# Reshaping a nanobody against an antibiotic biosynthesis monooxygenase

The starting design was a 121-residue nanobody directed at an antibiotic biosynthesis monooxygenase from Thermoleophilia.

Target sequence: MIIVIARFRPHPDRREELVALLAEVQEASRRDDGCLDYGYFSEVVDPTSFIAVEEWRDREALDGHLRQDHVARLVAALPQLGDGRPEIQVHEIASSGPMQVPT

Starting nanobody: QVQLQESGGGLVQAGGSLRLSCAASGTLFNIYLRGWYRQAPGKEREFVAAITNVGSTLYADSVKGRFTISRDNAKNTVYLQMNSLKPEDTAVYYCAVLKFNDELSTLDLYWGQGTQVTVSS

The predicted pose of the binder on its target:
Amino acid sequence: MIIVIARFRPHPDRREELVALLAEVQEASRRDDGCLDYGYFSEVVDPTSFIAVEEWRDREALDGHLRQDHVARLVAALPQLGDGRPEIQVHEIASSGPMQVPT
Amino acid sequence: QVQLQESGGGLVQAGGSLRLSCAASGTLFNIYLRGWYRQAPGKEREFVAAITNVGSTLYADSVKGRFTISRDNAKNTVYLQMNSLKPEDTAVYYCAVLKFNDELSTLDLYWGQGTQVTVSS
């Protein structure tokens, strides 16, 4: 299982345009083969700080997603709609499960 | 690391044509997208064209119908055929690739040094 964490900011003058694009990319990406979860979020205290949280079945699923047209559109637009360089980290997950709650 | 080398820029009259090339070398696996951006003096870098590993293409509205992106996988090279050039196409053109960096476990956009295109009226 693969987790992707991306951190980025909108250009101050282009926030609404970026959010509209992110909404489209989120909807399309959730339909990509092997997508287990996909979402864009803003930080509660600093709403100019955006995070993407993505969960993929395996590396093949992530690779297939990265070749899609909706990803190409996001990458194409991000240098103009974003402020600064995005940080995109890919995590290979050894194990996962619900948190055990003591009784 | 991946290295990108642009070539084919120059001075051309309005209505003319140029073909840009971007040769990739170094670590060439895990490249998902190849494209072109441009930057005119005093303006922000803007998207021009991109091509996916399956040959799907994307163009900015300002160049659609005039520019064609293509690739030669055997040469690890992407091309931008620019026809019907206009003075507003004058810019430094940058090759870019979306690539996974295995050492850092990061997904990044990598840039070439740029090639100047000047279109005179």

Residues are numbered sequentially along each chain, not by an antibody scheme. All structures and binding effects described here came from computation rather than experiment.

The nanobody's CDR1, CDR2 and nearby framework lay against a largely helical surface running from target Arg59 to Pro79. Its CDR3 ran alongside the target strand carrying Ile88 and Val90, joined to it by backbone hydrogen bonds. This design served as the first lead. Changes always refer to the binder, and each design was built from, and compared with, the current lead.

## 1. Tyr32Pro + Asp108Asn

Tyr32 in CDR1 hydrogen-bonded to target Arg59 and Asp63 and rested against Leu66. Asp108 in CDR3 formed a salt bridge with target Arg85. Introducing both changes greatly decreased predicted affinity. No reliable binding arrangement emerged, and either the loss of the ring or the loss of the charge could have been responsible.

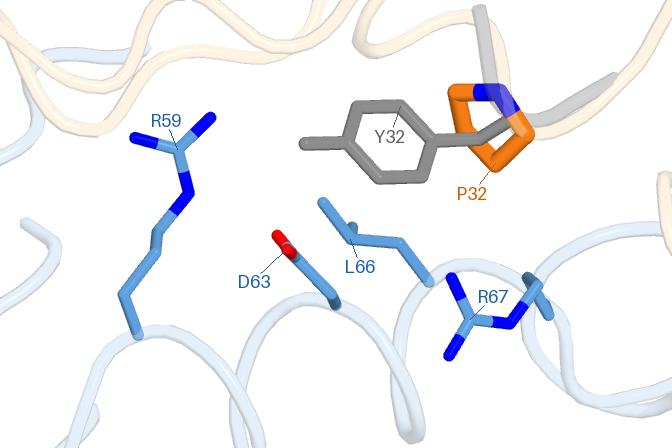
Tyr32Pro overlaid on the earlier pose, with the old side chain gray, the new one orange, and target Arg59, Asp63, Leu66 and Arg67 blue. Each close-up shows one of several predicted models, with close polar atoms joined by dashes; the text counts only contacts that most of the models share.

## 2. Leu98Met + Asp108Gln

Leu98 in CDR3 touched target Val75, while Asp108 paired with target Arg85. This variant's computed affinity sank far below the current lead's. Met98 still reached Val75, but Gln108 found no lasting partner, and binder Trp111 lost target Pro79. The missing salt bridge was a plausible cause, though methionine may have contributed.

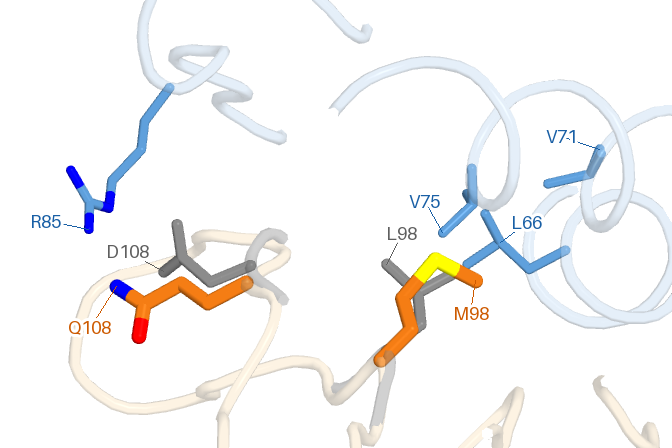
Leu98Met + Asp108Gln with target Leu66, Val71, Val75 and Arg85.

## 3. Asn30Phe + Leu58Thr

Asn30 in CDR1 only grazed target Arg59, and Leu58 in CDR2 leaned on target Arg73. After these changes, the complex was predicted to form far less readily. Thr58 kept its partner, but Phe30 made no stable contact, and binder Tyr32 and Phe100 lost their interactions with Arg59. A bulky ring may have disturbed this polar corner, although the smaller Thr58 could also have mattered.

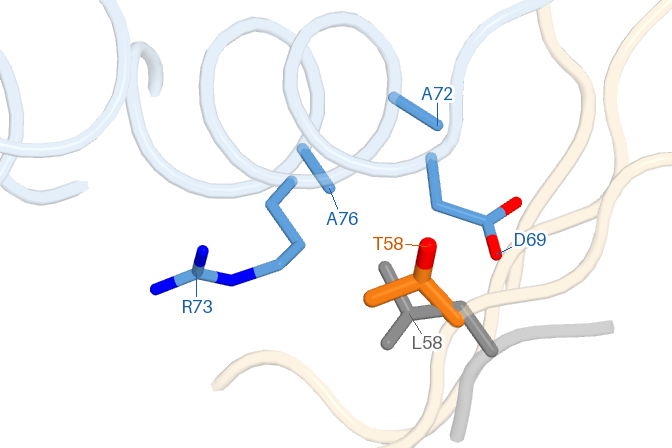
Leu58Thr with target Asp69, Ala72, Arg73 and Ala76.

## 4. Leu107Met

Leu107 in CDR3 nestled against target Leu66 and Ile88 and shared a backbone hydrogen bond with Ile88. With methionine installed, the nanobody was expected to be a much poorer binder. Met107 kept the same contacts, so they did not explain the drop. Leucine's branched shape may simply have fitted better.

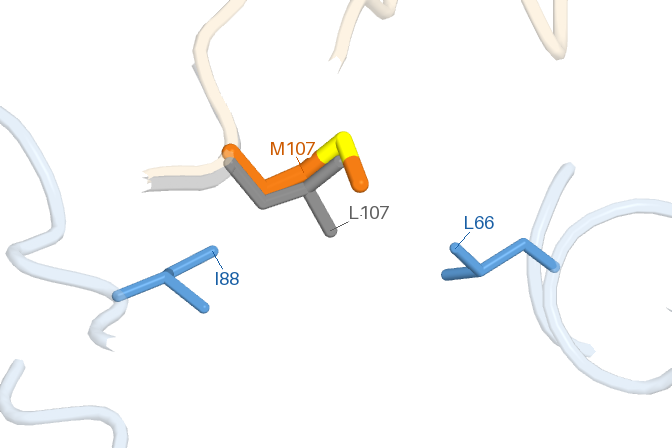
Leu107Met with target Leu66 and Ile88.

## 5. Ser105Leu

Ser105 in CDR3 hydrogen-bonded through its backbone to target Gln89 and Val90. Leucine here appeared neutral for modelled binding. Those bonds survived, Leu105 added side-chain contact with Val90, and binder Asn30 and Asp102 engaged target Arg59. The backbone seemed to do the important work at this position, and the change was not kept.

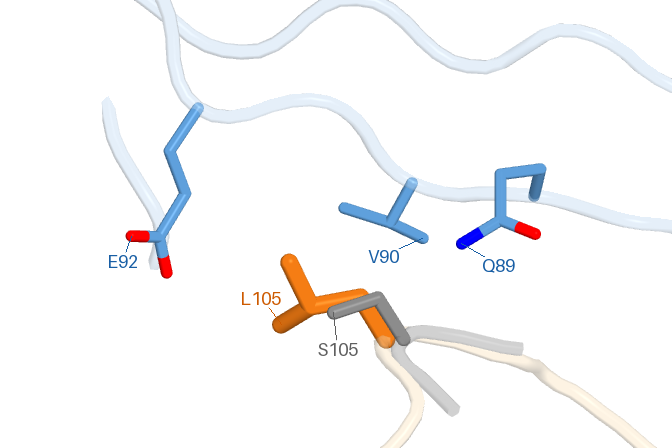
Ser105Leu with target Gln89, Val90 and Glu92.

## 6. Ser105Phe + Asp108Gln

Ser105 held the target strand through its backbone, and Asp108 was paired with target Arg85. Introducing the pair sharply decreased predicted affinity. Phe105 lay across target Val90, His91 and Glu92, but the backbone bonds from binder positions 104 and 105 disappeared, and Gln108 only brushed Arg85. The new nonpolar contact apparently could not replace the lost polar anchors.

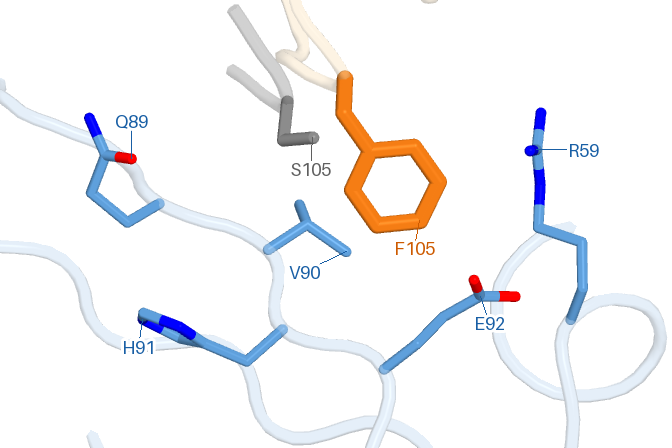
Ser105Phe with target Arg59, Gln89, Val90, His91 and Glu92.

## 7. Asn30Asp

Asn30 sat just within reach of target Arg59. The aspartate variant's computed affinity rose above the current lead's. Asp30 formed a salt bridge with Arg59, while binder Tyr32 gained contact with target Arg67 and Leu107 with target Val90. Adding charge without adding bulk probably outweighed repulsion from nearby target Asp63. This design became the current lead.

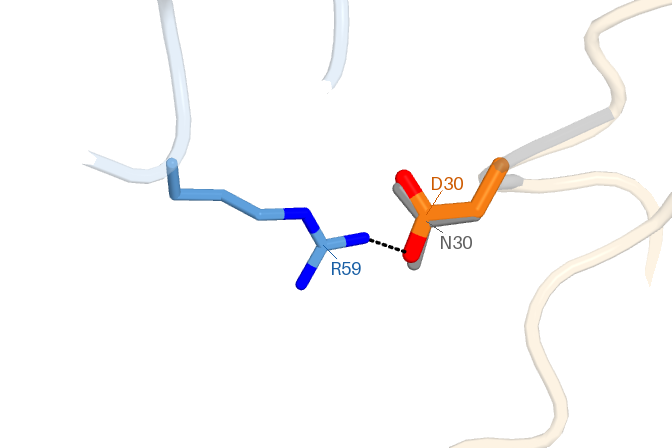
Asn30Asp with target Arg59.

## 8. Tyr32Arg + Leu107Val

Tyr32 bonded to target Arg59 and Asp63 and lay against Leu66 and Arg67, while Leu107 touched target Leu66, Ile88 and Val90. With both replaced, the complex was predicted to form much less readily, and its geometry was uncertain. Arg32 may have been repelled by the target's arginines, or valine may have been too short for its hydrophobic site.

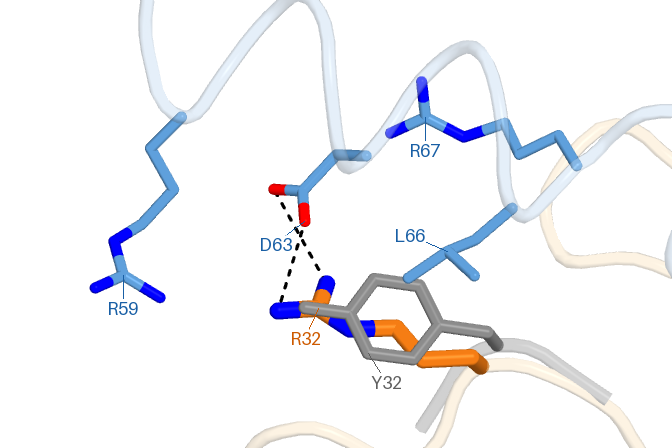
Tyr32Arg with target Arg59, Asp63, Leu66 and Arg67.

## 9. Asp30Tyr + Phe100Trp

Asp30 paired with target Arg59, and Phe100 in CDR3 touched both Arg59 and target Val90. With these changes installed, the nanobody was expected to be a far weaker binder. Tyr30 had no consistent partner, Trp100 kept only Val90, and binder Ser105 and Leu107 each lost a backbone bond to the strand. The lost charge, crowding by tryptophan, or both could account for this.

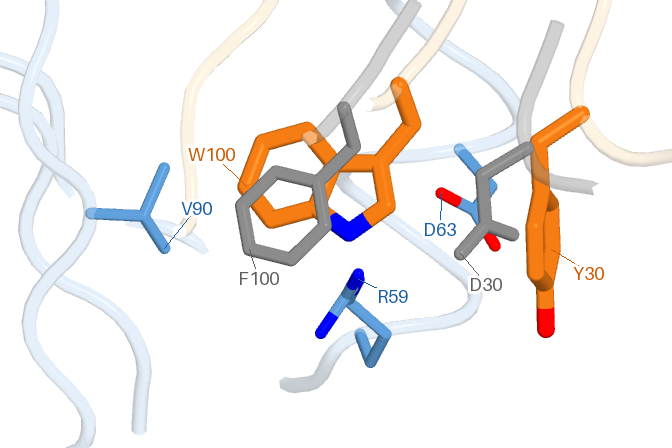
Asp30Tyr + Phe100Trp with target Arg59, Asp63 and Val90.

## 10. Ser105Pro

Ser105 still linked its backbone to target Gln89 and Val90. Proline appeared to compromise modelled binding severely. The bond to Val90 remained, but binder positions 104 and 105 both lost their bonds to Gln89. Proline has no amide hydrogen and restricts the backbone, which probably spoiled the fit along the strand.

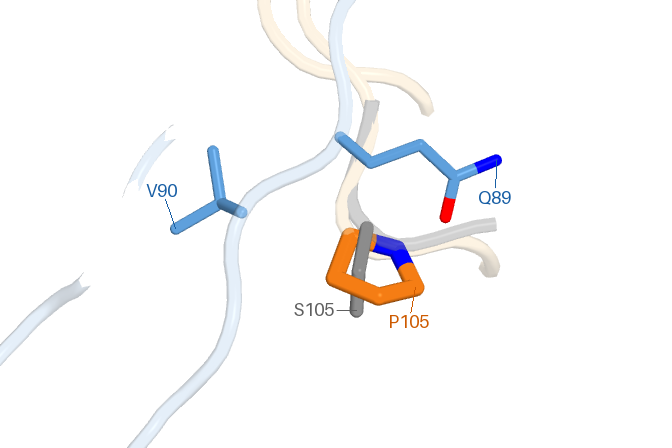
Ser105Pro with target Gln89 and Val90.

## 11. Tyr32Leu

Tyr32 combined hydrogen bonds to target Arg59 and Asp63 with ring contacts extending to Leu66 and Arg67. Introducing leucine decreased predicted affinity. Leu32 retained only Arg67, the nanobody shifted, and binder Asp30 traded Arg59 for Arg67. Tyrosine's ring and hydroxyl had probably helped position CDR1.

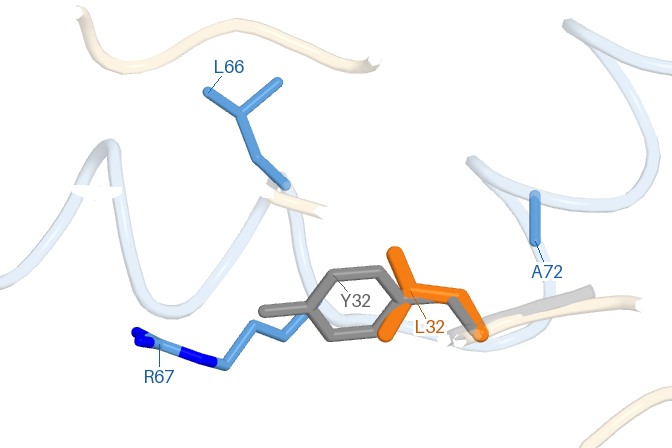
Tyr32Leu with target Leu66, Arg67 and Ala72, the old binder overlaid on the new pose.

## 12. Ser105Thr + Leu107Gly

Ser105 and Leu107 both bonded to the target strand, and Leu107 also touched target Leu66, Ile88 and Val90. This variant's computed affinity fell well below the current lead's. Thr105 bonded to target Gln89 but not Val90, Gly107 merely skimmed target Pro86, and binder Asp30 lost its salt bridge. Removing the hydrophobic side chain was the likelier cause, though it was not tested alone.

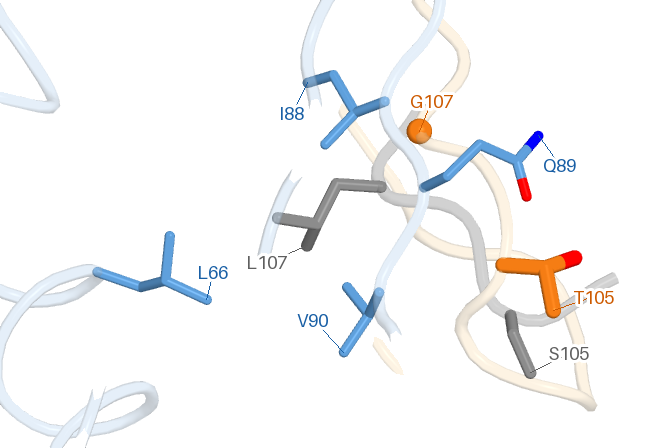
Ser105Thr + Leu107Gly with target Leu66, Ile88, Gln89 and Val90.

## 13. Leu107Tyr

Leu107 occupied the nonpolar patch formed by target Leu66, Ile88 and Val90. After the change to tyrosine, the complex was predicted to form far less readily. No trustworthy placement was found. A large ring with a polar tip may have been hard to accommodate where even methionine had fared poorly.

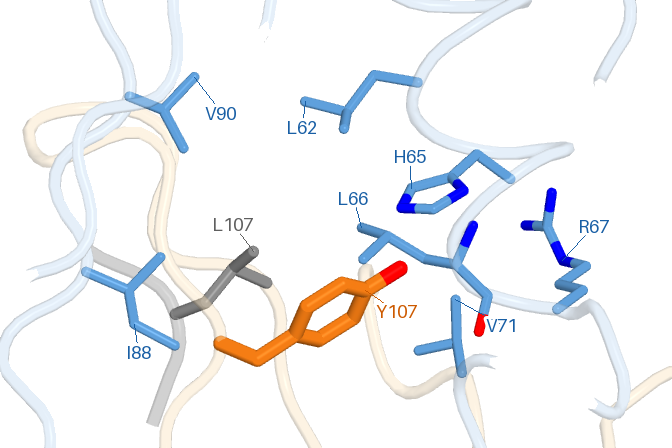
Leu107Tyr overlaid on the earlier pose, with target residues including Leu62, Leu66, Val71, Ile88 and Val90.

## 14. Ser105Arg

Ser105 contributed backbone bonds to target Gln89 and Val90. With arginine installed, the nanobody was expected to bind about equally well. Arg105 kept those bonds and added a salt bridge to target Glu92, although binder Tyr32 and Leu107 lost some contact. An exposed ion pair may have been worth little against competing water. The current lead stayed.

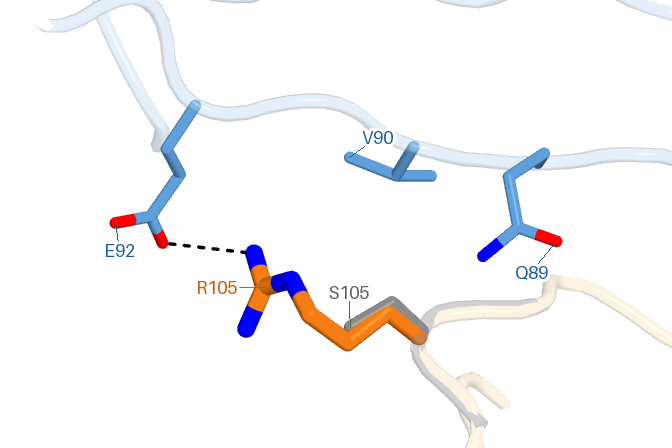
Ser105Arg with target Gln89, Val90 and Glu92.

## 15. Ile31Val + Asn53Asp

Ile31 in CDR1 had no regular contact with the target, while Asn53 in CDR2 rested on target Arg67. Together, the changes appeared to boost modelled binding. Val31 remained uninvolved, and Asp53 added a salt bridge to Arg67. That charge pairing was the likely benefit, although an indirect effect of valine could not be excluded. Both changes entered the current lead.

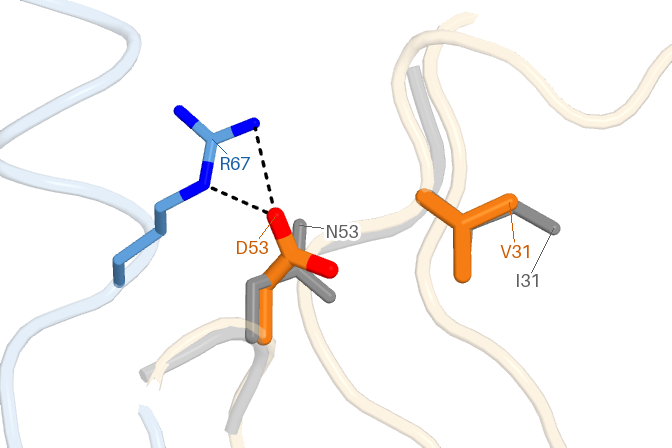
Ile31Val + Asn53Asp with target Arg67.

## 16. Tyr32Phe

Tyr32 still hydrogen-bonded to target Arg59 and Asp63. Introducing phenylalanine, which lacks only the hydroxyl, decreased predicted affinity. The ring stayed against target Asp63, Leu66 and Arg67, but its hydrogen bonds vanished, suggesting that the hydroxyl itself mattered.

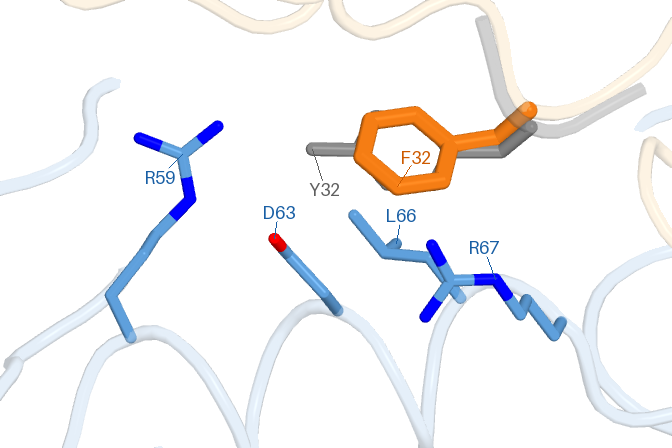
Tyr32Phe with target Arg59, Asp63, Leu66 and Arg67.

## 17. Leu33Ala + Asp53Tyr

Leu33 in CDR1 covered target Ala72 and Val75, and Asp53 paired with target Arg67. This variant's computed affinity dropped far below the current lead's. Ala33 lost contact, Tyr53 only grazed target Leu66 and Arg67, and the nanobody moved, breaking Asp30's bridge to target Arg59. Giving up a hydrophobic contact and a charge pair together probably loosened its grip on the helices.

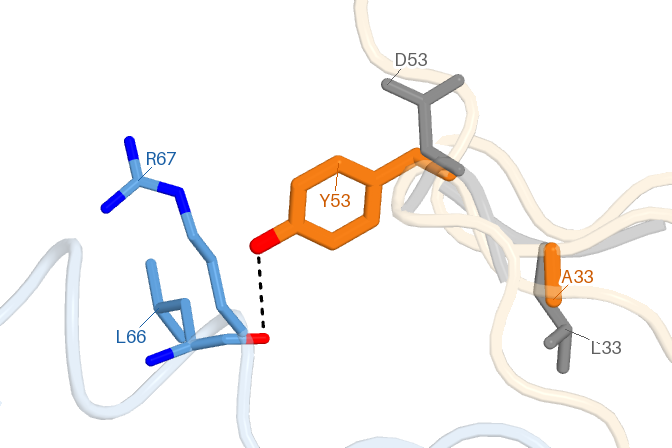
Leu33Ala + Asp53Tyr with target Leu66 and Arg67, the old binder overlaid on the new pose.

## 18. Leu98Ile + Thr106Tyr

In CDR3, Leu98 now made only slight contact with target Val75, and Thr106 touched target Ile88. After these changes, the complex was predicted to form more readily. The nanobody settled into a new position, with Ile98 against target Val75 and Pro79 and Tyr106 across target Arg85 and Glu87. Binder Asp30 and Tyr32 let go of target Arg59, and Tyr32 bonded instead to the backbone of target Leu66 and Ala72. Better surface fit probably repaid those losses, though neither change could be credited alone. This became the current lead.

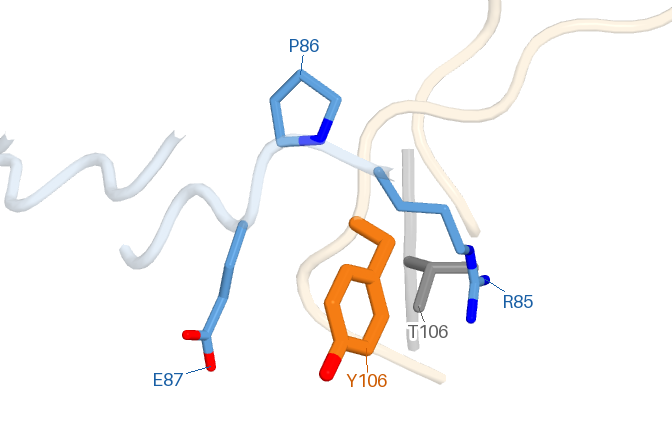
Thr106Tyr with target Arg85, Pro86 and Glu87, the old binder overlaid on the new pose.

## 19. Leu107Phe

In the new arrangement, Leu107 touched target Pro86 and Ile88 and bonded to Pro86 through its backbone. With phenylalanine installed, the nanobody was expected to be an inferior binder. Phe107 reached target Val75 and Ile88 but lost Pro86, while binder Tyr106 lost target Glu87. The larger ring probably nudged CDR3 out of its close fit.

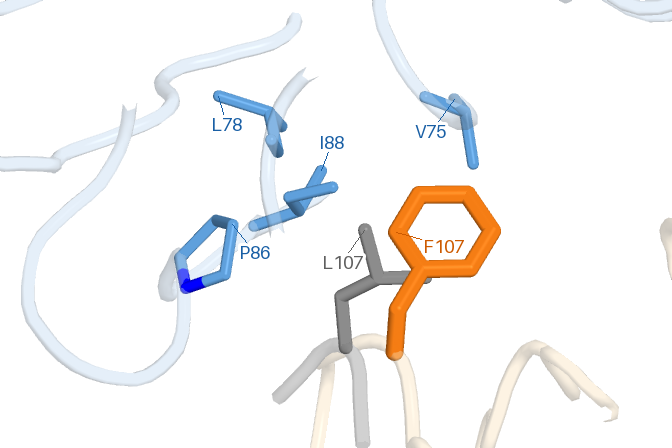
Leu107Phe with target Val75, Leu78, Pro86 and Ile88.

## What this target wants from a binder

Design 18 was the best overall, carrying Asn30Asp + Ile31Val + Asn53Asp + Leu98Ile + Thr106Tyr. It was predicted to bind far better than the start, with a confidently modelled interface.

Final nanobody: QVQLQESGGGLVQAGGSLRLSCAASGTLFDVYLRGWYRQAPGKEREFVAAITDVGSTLYADSVKGRFTISRDNAKNTVYLQMNSLKPEDTAVYYCAVIKFNDELSYLDLYWGQGTQVTVSS

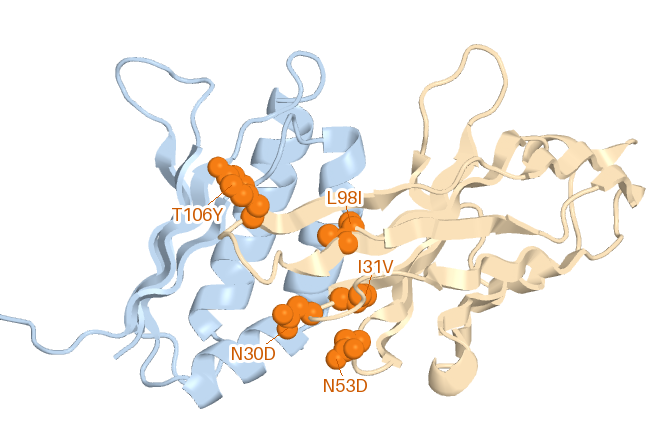
The final complex, with the target pale blue, the binder pale orange and side chains that differ from the start as orange spheres.

The predictions favored nonpolar cover over target Val75, Ala76 and Pro79, supplied by binder Leu33, Tyr37, Phe47, Ile98, Leu109 and Trp111. At binder position 32 they favored tyrosine, offering both a ring and a hydroxyl. Along the target strand, they favored backbone hydrogen bonds from binder positions 105 and 107, with leucine at 107 and Phe100 against target Ile88. Position 105 tolerated leucine or arginine without gain.

The predictions also favored acidic side chains facing target arginines. Binder Asp108, beside Tyr106, paired with target Arg85, and every design that neutralized it fared badly, though always alongside another change. Framework Glu44 reached target Arg14 in the final complex. Asp30 and Asp53 arrived with predicted gains, but their salt bridges were absent from the final pose, so their remaining value was uncertain.

The changes to avoid, on these predictions, were replacing Tyr32 or Leu107, putting proline at 105 and, more tentatively, removing the charge at 108 or placing bulky rings at 30.